User: The target is an SDR family NAD(P)-dependent oxidoreductase from Pentapetalae.

Target sequence: MKCKIPIKSRHVFITGGSSGIGLALAHQAASEGARVSILARSIDKLEEARNYIQLSTGVDVAVFAADVRDYDAVSKAVEDAGPIDVLVVNQGVFVPGSWRSRD

Starting antibody Fv: VH: QVQLVESGGGVVQPGRSLRLSCAASGFTLDNSRMHWVRQAPGKGLEWVAVMNTLLGTIDYVDSVKGRFTISRDNSKNTLYLQMNRLRAEDTAVYYCARKKILLIIDGVYDSDDDKPVWGQGTTVTVSS VL: DIQMTQSPSSLSASVGDRVTITCRASQGISDYLGWYQQKPGKAPKRLIYAADDLESGVPSRFSGSGSGTEFTLTISSVQPEDFVTYYCLQDYRTPETFGGGTKVEIK

Modelled complex:
């Protein structure tokens, strides 16, 4: 199912954005003019994703190494990323309100 | 039908405290950047504070840090601004405002309008 | 913190005039700039987001332009209801900051 997401000129924060579907979404968001931040556990995969997107789109993507279950780390990442307009969750389960111990 | 209604304003002496409330209806606070914005009499708008209710993050303008605390009560669908050690320069109309956060889970999202929603304001006067 | 310098602080115009209002950011904010209108005694209303995107329900005579540090709100043909105050707001980073405002007055 193809979903049109209104992301032009919005700050899109993507969990799981360093590989797979999350990376594909990050790449597409960057190519459509969004400000993109990606969060994943592996800093190495994050830097690879950042370089790939930079080379293919010219857009610099902010990267944040954290486990989505670590509230303090995610809280710090969001503070550093700046205001976000769109949150993309790629795990198939979301718990509204807080990420604390819910995945 | 989304609506925000502020309350709790009043006239107080410097050094005193007030708690402002912002009651939301037509949406829950869970997916929002909730803001406090103030406007001193005859002056421009000043951003005061924000809570990201989805991720739980908070920030303030420097002039109120350590004195003001933003919080919420989910059971009452209400945002608060606790204002301590009030000063004359805190005299203003205080607005709460909502900017929706679009949440996308496996490509599924709410397509409702994302216009900011503002309350009508509540007036705080700090004078001797 | 990002300072927003809005100019002019006031201007006079006749119905039908073209009006331009500018904001300058102290550092790059990409297109994270909104334009707000405020009528006396009322809360602000957003007209433009992302520098140049018109909010739904806002008349097409309003337009925005710019990116980076220089931004402009244009009213192509001012109407009687437009003689109110306008603010820019950056929402690139917190603390978010408003410009000082521009009062548009009838000549």
């Amino acid at each position: 199912m193809k979903c049109k997401i209104p992301i032009k000129s919005r700050h899109v924060f993507i969990t799981g954005g360093s590989s797979g579907i999350g990376l594909a979404l990050a790449h597409q968001a960057a190519s459509e003019g969004a400000r993109v931040s990606i969060l994943a556990r592996s800093i190495d995969k994050l830097e690879e994703a950042r370089n790939y997107i930079q080379l293919s789109t010219g857009v610099d993507v902010a990267v944040f190494a954290a486990d989505v279950r670590d509230y303090d780390a995610v809280s710090k990442a969001v503070e550093d990323a700046g205001p976000i307009d769109v949150l993309v969750v790629n795990q198939g389960v979301f718990v509204p309100g807080s990420w604390r111990s819910r995945d | 039908q989304v609506q925000l209604v502020e309350s709790g304003g009043g006239v107080v002496q410097p050094g005193r405290s007030l708690r402002l409330s912002c009651a939301a209806s037509g949406f829950t606070l869970d997916n929002s950047r909730m803001h406090w914005v103030r406007q001193a009499p005859g002056k421009g708008l000043e951003w005061v504070a924000v809570m990201n209710t989805l991720l739980g993050t908070i920030d303030y303008v420097d002039s109120v840090k350590g004195r003001f605390t933003i919080s919420r009560d989910n059971s009452k669908n209400t945002l608060y601004l606790q204002m301590n050690r009030l000063r004359a320069e805190d005299t203003a109309v205080y607005y709460c405002a909502r900017k929706k956060i679009l949440l996308i889970i496996d490509g599924v999202y709410d397509s409702d309008d994302d216009k900011p929603v503002w309350g009508q304001g509540t007036t705080v006067t700090v004078s001797s | 913190d990002i300072q927003m310098t809005q100019s002019p602080s006031s201007l006079s115009a006749s119905v039908g005039d073209r009006v331009t209002i500018t904001c300058r950011a102290s550092q790059g904010i990409s297109d994270y700039l909104g334009w707000y209108q405020q009528k006396p005694g009322k809360a602000p209303k957003r007209l433009i987001y992302a520098a140049d995107d018109l909010e739904s329900g806002v008349p097409s005579r309003f337009s925005g332009s710019g990116s980076g540090t220089e931004f402009t709100l244009t009213i192509s043909s001012v109407q009687p209801e437009d003689f109110v105050t306008y603010y820019c707001l950056q929402d690139y980073r917190t603390p978010e900051t408003f410009g000082g405002g521009t009062k548009v007055e009838i000549k």

Reply: All structures and binding effects here are computed, not measured, and may be mistaken.

User: Numbering each chain sequentially, what does heavy G56→P + heavy G107→P do?

Reply: Predicted binding is far weaker, with no reliable binding mode. The backbone of heavy G56 in CDR-H2 hydrogen-bonds to target Y71, while heavy G107 in CDR-H3 grazes target C3. Proline restricts the backbone and removes its NH, which either loop may tolerate poorly.

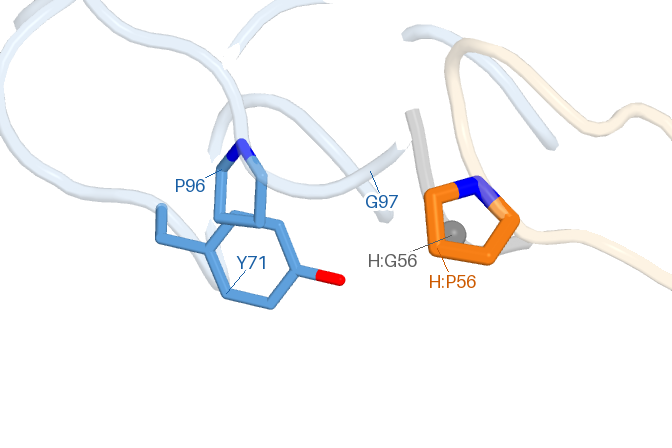
Heavy G56→P near target Y71, with old side chains gray, new ones orange and target residues blue. Each close-up shows one of several predicted models, with close polar atoms joined by dashes; the discussion ignores those that don't recur across predictions.

User: What about heavy D114→E + light D91→T?

Reply: The calculation favors this mutant, which becomes the template. In CDR-H3, the longer heavy E114 keeps the salt bridge to target R10 and adds packing against it. Light 91 only brushes target P83 either way, so the extra reach is a plausible, unisolated cause.

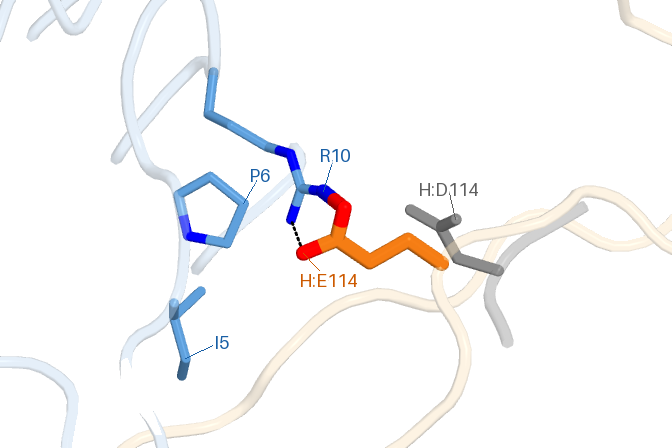
Heavy D114→E with target I5, P6 and R10.

User: Next is heavy I104→F + heavy D106→Q.

Reply: This pair is predicted to destabilize the complex severely, leaving its geometry uncertain. In the template, both positions pair backbones with the target strand spanning L87 to V89, and heavy I104 nestles against target V86, V88 and W99. Larger side chains may disrupt that pairing.

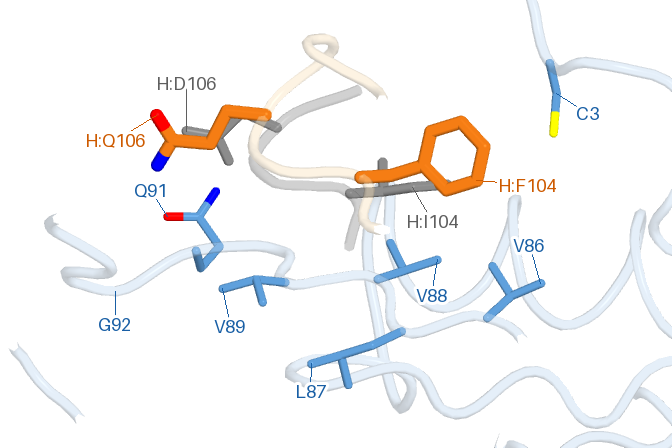
Heavy I104→F + heavy D106→Q beside target V86 to V89, Q91 and G92.

User: How does heavy R33→M + heavy D106→E fare?

Reply: It scores far below the template. Heavy M33 in CDR-H1 still rests against target P83, but heavy E106 loses the aspartate's hydrogen bonds to the backbone of target V89, Q91 and G92. The added length may fit poorly there.

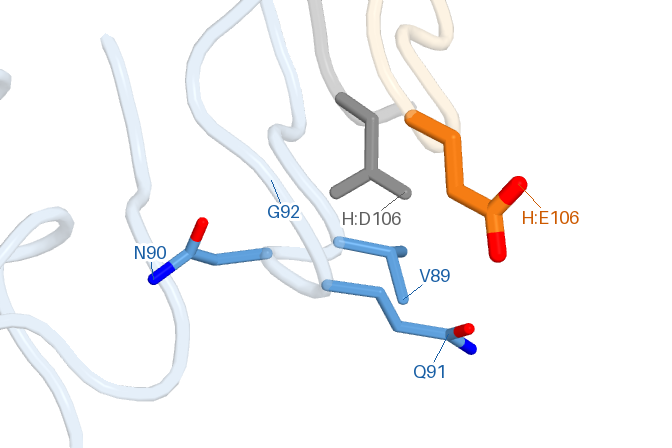
Heavy D106→E with target V89 to G92.

User: And heavy Y109→F + light T94→K?

Reply: Affinity is expected to fall sharply, and no dependable arrangement emerges. Heavy Y109 lies against target I5 and hydrogen-bonds to the backbone of target W99 and S101, while light T94 touches target P83. Either the missing hydroxyl or the long, charged lysine could be responsible.

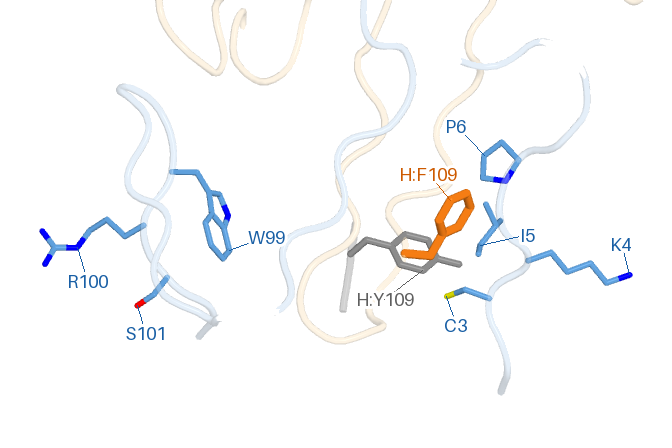
Heavy Y109→F with target I5, W99 and S101.

User: What happens with heavy G107→S + light Y92→K?

Reply: The calculation strongly disfavors it. Light Y92 in CDR-L3 leans on target R35 and makes a backbone hydrogen bond to it. Lysine replaces both with a nearby positive charge, probably a repulsive one. Heavy S107 finds no lasting contact, and the antibody repositions.

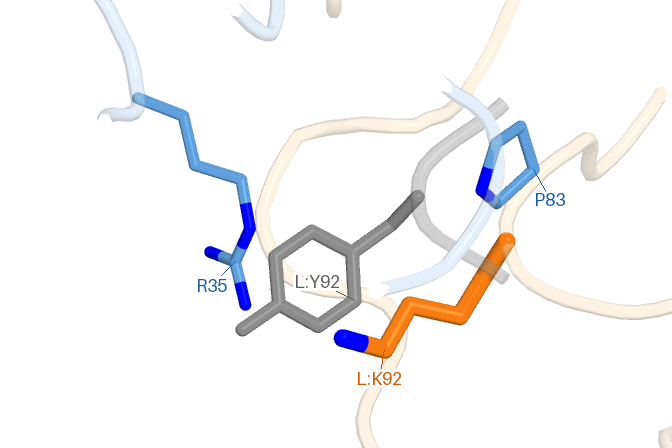
Light Y92→K with target R35 and P83.

User: What of heavy L55→Q + light A50→L?

Reply: Predicted binding is much weaker, without a credible placement. Heavy L55 covers target V78, a nonpolar contact that glutamine may serve poorly. Light A50 skims target S9, where leucine might lack room.

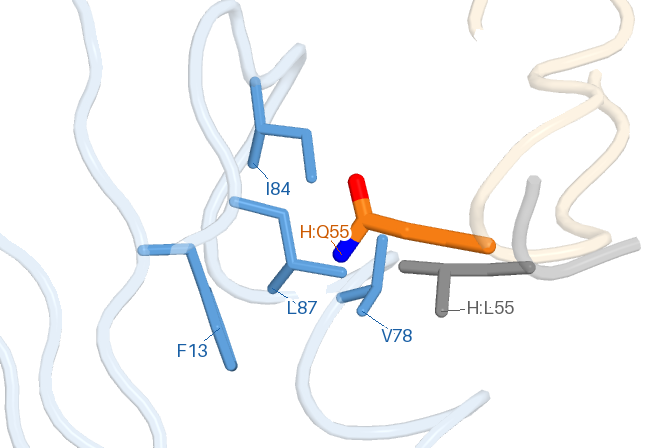
Heavy L55→Q, overlaid on the template's pose, with target F13, V78, I84 and L87.

User: Consider heavy L102→T + heavy D106→P.

Reply: This mutant scores far lower and cannot be docked with confidence. Heavy L102 contacts target I5 and V86 and pairs backbones with target D85 and L87. Threonine offers less nonpolar surface, and proline at heavy 106 may break the pairing with target V89.

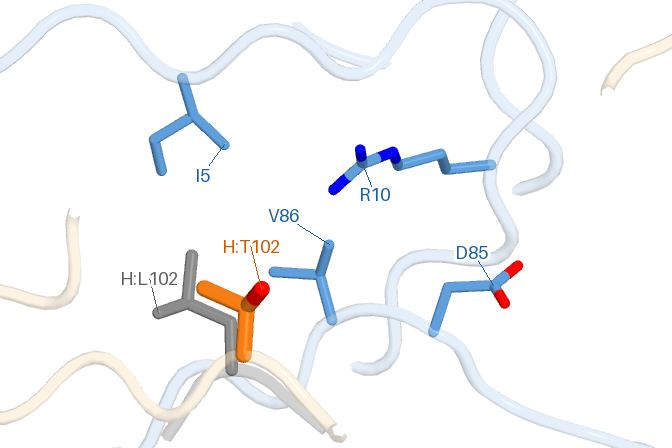
Heavy L102→T with target I5, R10, D85 and V86.

User: How about heavy I104→M + light Y32→D?

Reply: A large loss of affinity is expected, with no trustworthy structure. Methionine lacks the strand-favoring branch of heavy I104. Aspartate removes the ring of light Y32, which lies against target S9, R10 and R35 and hydrogen-bonds to their backbones. Either change could matter.

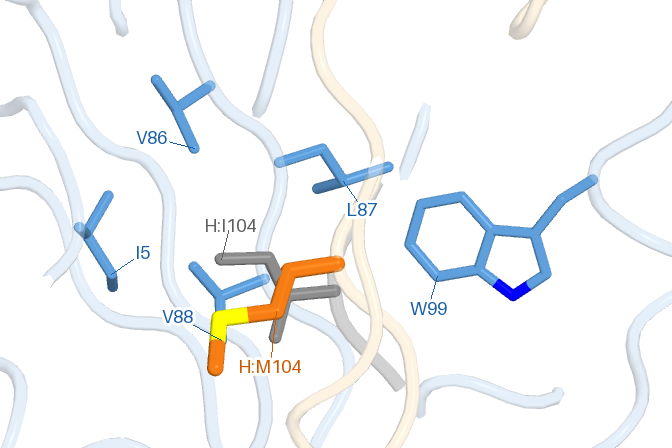
Heavy I104→M with target V86, L87, V88 and W99.

User: What does heavy I105→V + light D31→N give?

Reply: Predicted binding is stronger, and both mutations enter the template. Heavy 105 stays only lightly in touch with target V89, and the neutral light N31 in CDR-L1 keeps the hydrogen bond to target S9. Light Y32 loses contact with target R10. These contacts do not explain the gain.

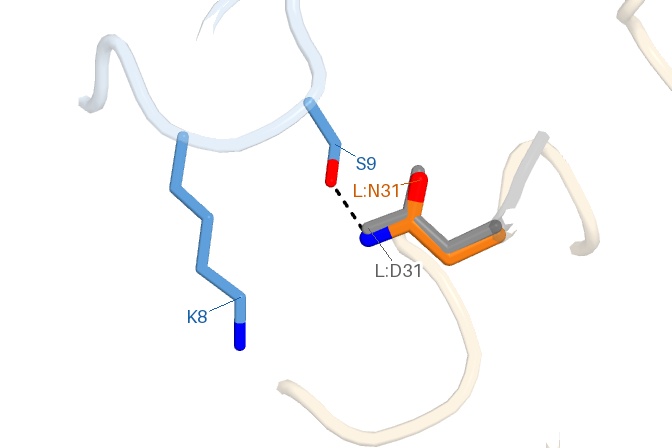
Light D31→N with target K8 and S9.

User: Now heavy D106→N + heavy E114→F?

Reply: It is predicted to stabilize the complex and becomes the template. Heavy F114 gives up the salt bridge but spreads across target I5, P6, R10, D85 and V86 as the antibody resettles. Heavy N106, similar in size to aspartate, retains hydrogen bonds to target V89 and Q91 and fits more closely against the latter. Broader packing may outweigh the lost charge pair, though neither mutation is tested alone.

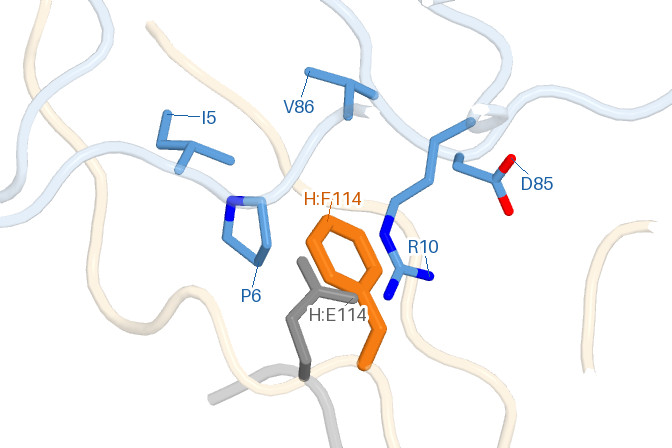
Heavy E114→F with target I5, P6, R10, D85 and V86.

User: And light T94→N + light E96→Y?

Reply: It scores below the template. Neither CDR-L3 position has a persistent contact beforehand. Light Y96 now meets target P83 and light N94 grazes it, but the antibody moves, and heavy R33 and N106 lose hydrogen bonds to target I84 and Q91, respectively. The new contact may cost more than it returns.

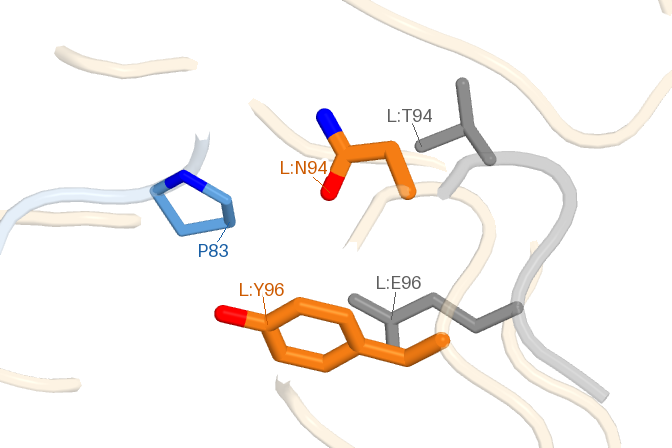
Light T94→N + light E96→Y with target P83.

User: What about light S30→R + light Y49→E?

Reply: This is expected to reduce affinity. Framework residue light Y49 lies along target R10 and hydrogen-bonds to it, whereas glutamate hardly reaches it. Light R30 also brings positive charge near target R35. Both look unhelpful.

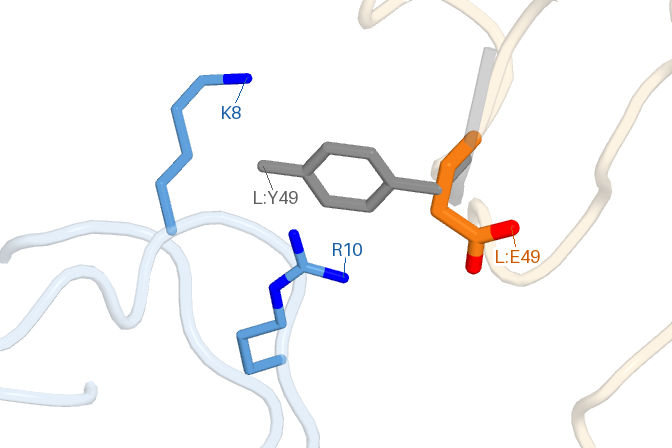
Light Y49→E with target K8 and R10.

User: How does light N31→D + light Y49→E compare?

Reply: Predicted binding is far weaker. Light D31 restores a hydrogen bond to target S9, and light E49 forms a salt bridge with target R10. However, the binding orientation changes, and light Y32 loses hydrogen bonds to target H11, R35 and P83. The charge pair apparently cannot compensate.

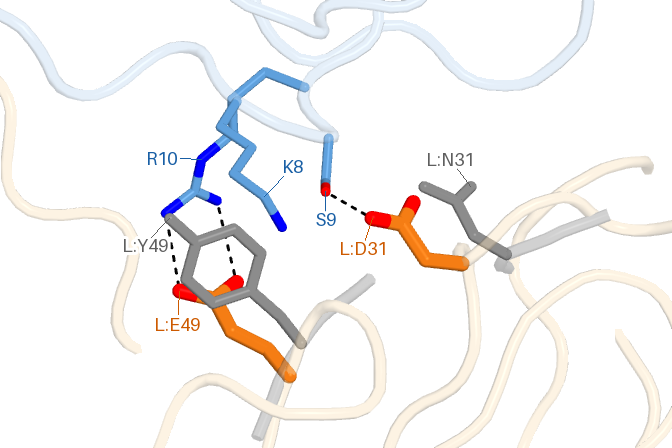
Light N31→D + light Y49→E with target K8, S9 and R10.

User: Next comes heavy D112→L + light Y32→T.

Reply: The calculation disfavors it. Light T32 only brushes target R35, giving up the tyrosine's hydrogen bonds and packing around target H11, R35 and P83, probably because it is too short. In CDR-H3, heavy L112 keeps contact with target I5 but loses target P6.

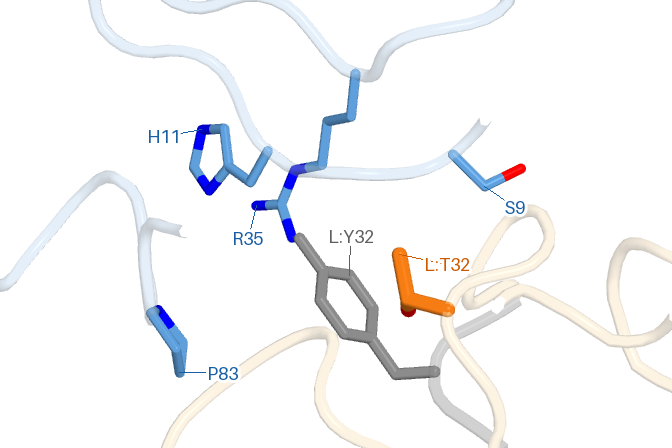
Light Y32→T with target S9, H11, R35 and P83.

User: And heavy D112→L + light Y49→E?

Reply: The pair is predicted to destabilize the complex. Heavy L112 touches target I5 and P6, as aspartate does, and light E49 trades the ring's contacts for a salt bridge to target R10. Every mutant carrying light E49 scores lower, suggesting that tyrosine suits this site better.

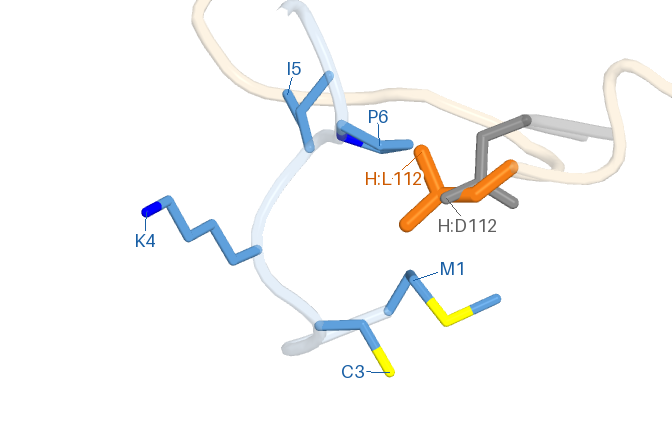
Heavy D112→L with target K4, I5 and P6.

User: What does light S30→R + light T94→N do?

Reply: Predicted binding is essentially unchanged, so the template stays. Light R30 gains packing against target R35, perhaps offsetting their like charges, while light N94 makes no stable contact. This hints that light Y49→E and light E96→Y account for the earlier losses involving these mutations.

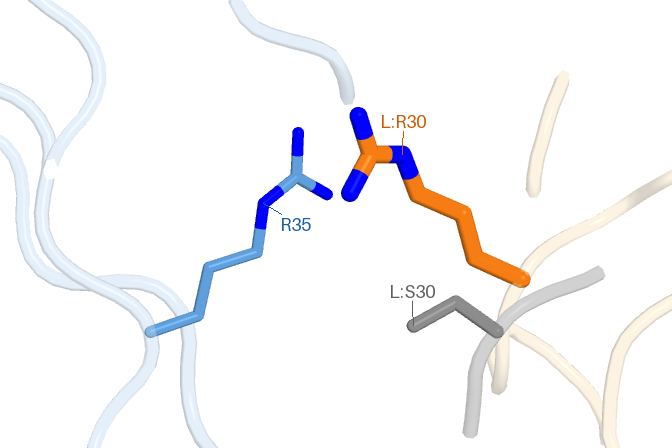
Light S30→R with target R35.

User: Which design is best overall?

Reply: The template carrying heavy I105→V + heavy D106→N + heavy D114→F + light D31→N + light D91→T. Its predicted binding is far stronger than that of the starting antibody, and its interface is modelled with confidence.

Its sequence: VH: QVQLVESGGGVVQPGRSLRLSCAASGFTLDNSRMHWVRQAPGKGLEWVAVMNTLLGTIDYVDSVKGRFTISRDNSKNTLYLQMNRLRAEDTAVYYCARKKILLIVNGVYDSDDFKPVWGQGTTVTVSS VL: DIQMTQSPSSLSASVGDRVTITCRASQGISNYLGWYQQKPGKAPKRLIYAADDLESGVPSRFSGSGSGTEFTLTISSVQPEDFVTYYCLQTYRTPETFGGGTKVEIK

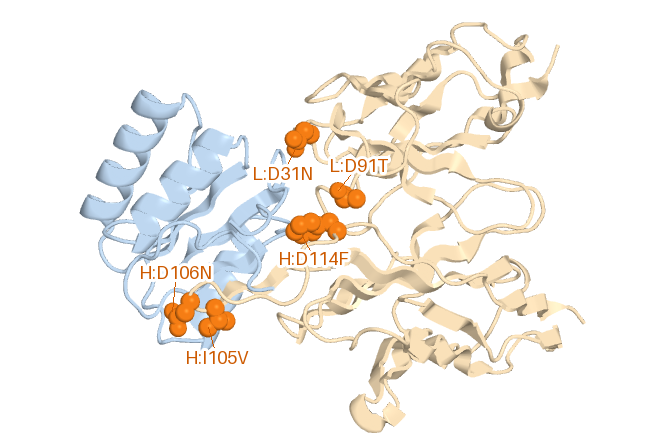
The final complex, with the target pale blue, the antibody pale orange and side chains differing from the start as orange spheres.

User: What does this target want from a binder?

Reply: The predictions favor a CDR-H3 that pairs backbones with target D85, L87 and V89, using aliphatic heavy L102 and I104 and a short, polar asparagine or aspartate at heavy 106. They favor an aromatic heavy F114 over target I5, P6 and R10, with heavy L55 covering target V78 and heavy Y109 beside target I5. On the light chain, they favor tyrosines at 32 and 49, facing target R35 and R10.

They disfavor prolines at the CDR-H2 and CDR-H3 positions tried, longer side chains at heavy 104 or 106, lysine at light 92, and swapping contacting tyrosines for small or acidic residues, even when a salt bridge results. Because all mutations come in pairs, these single-position preferences remain inferences.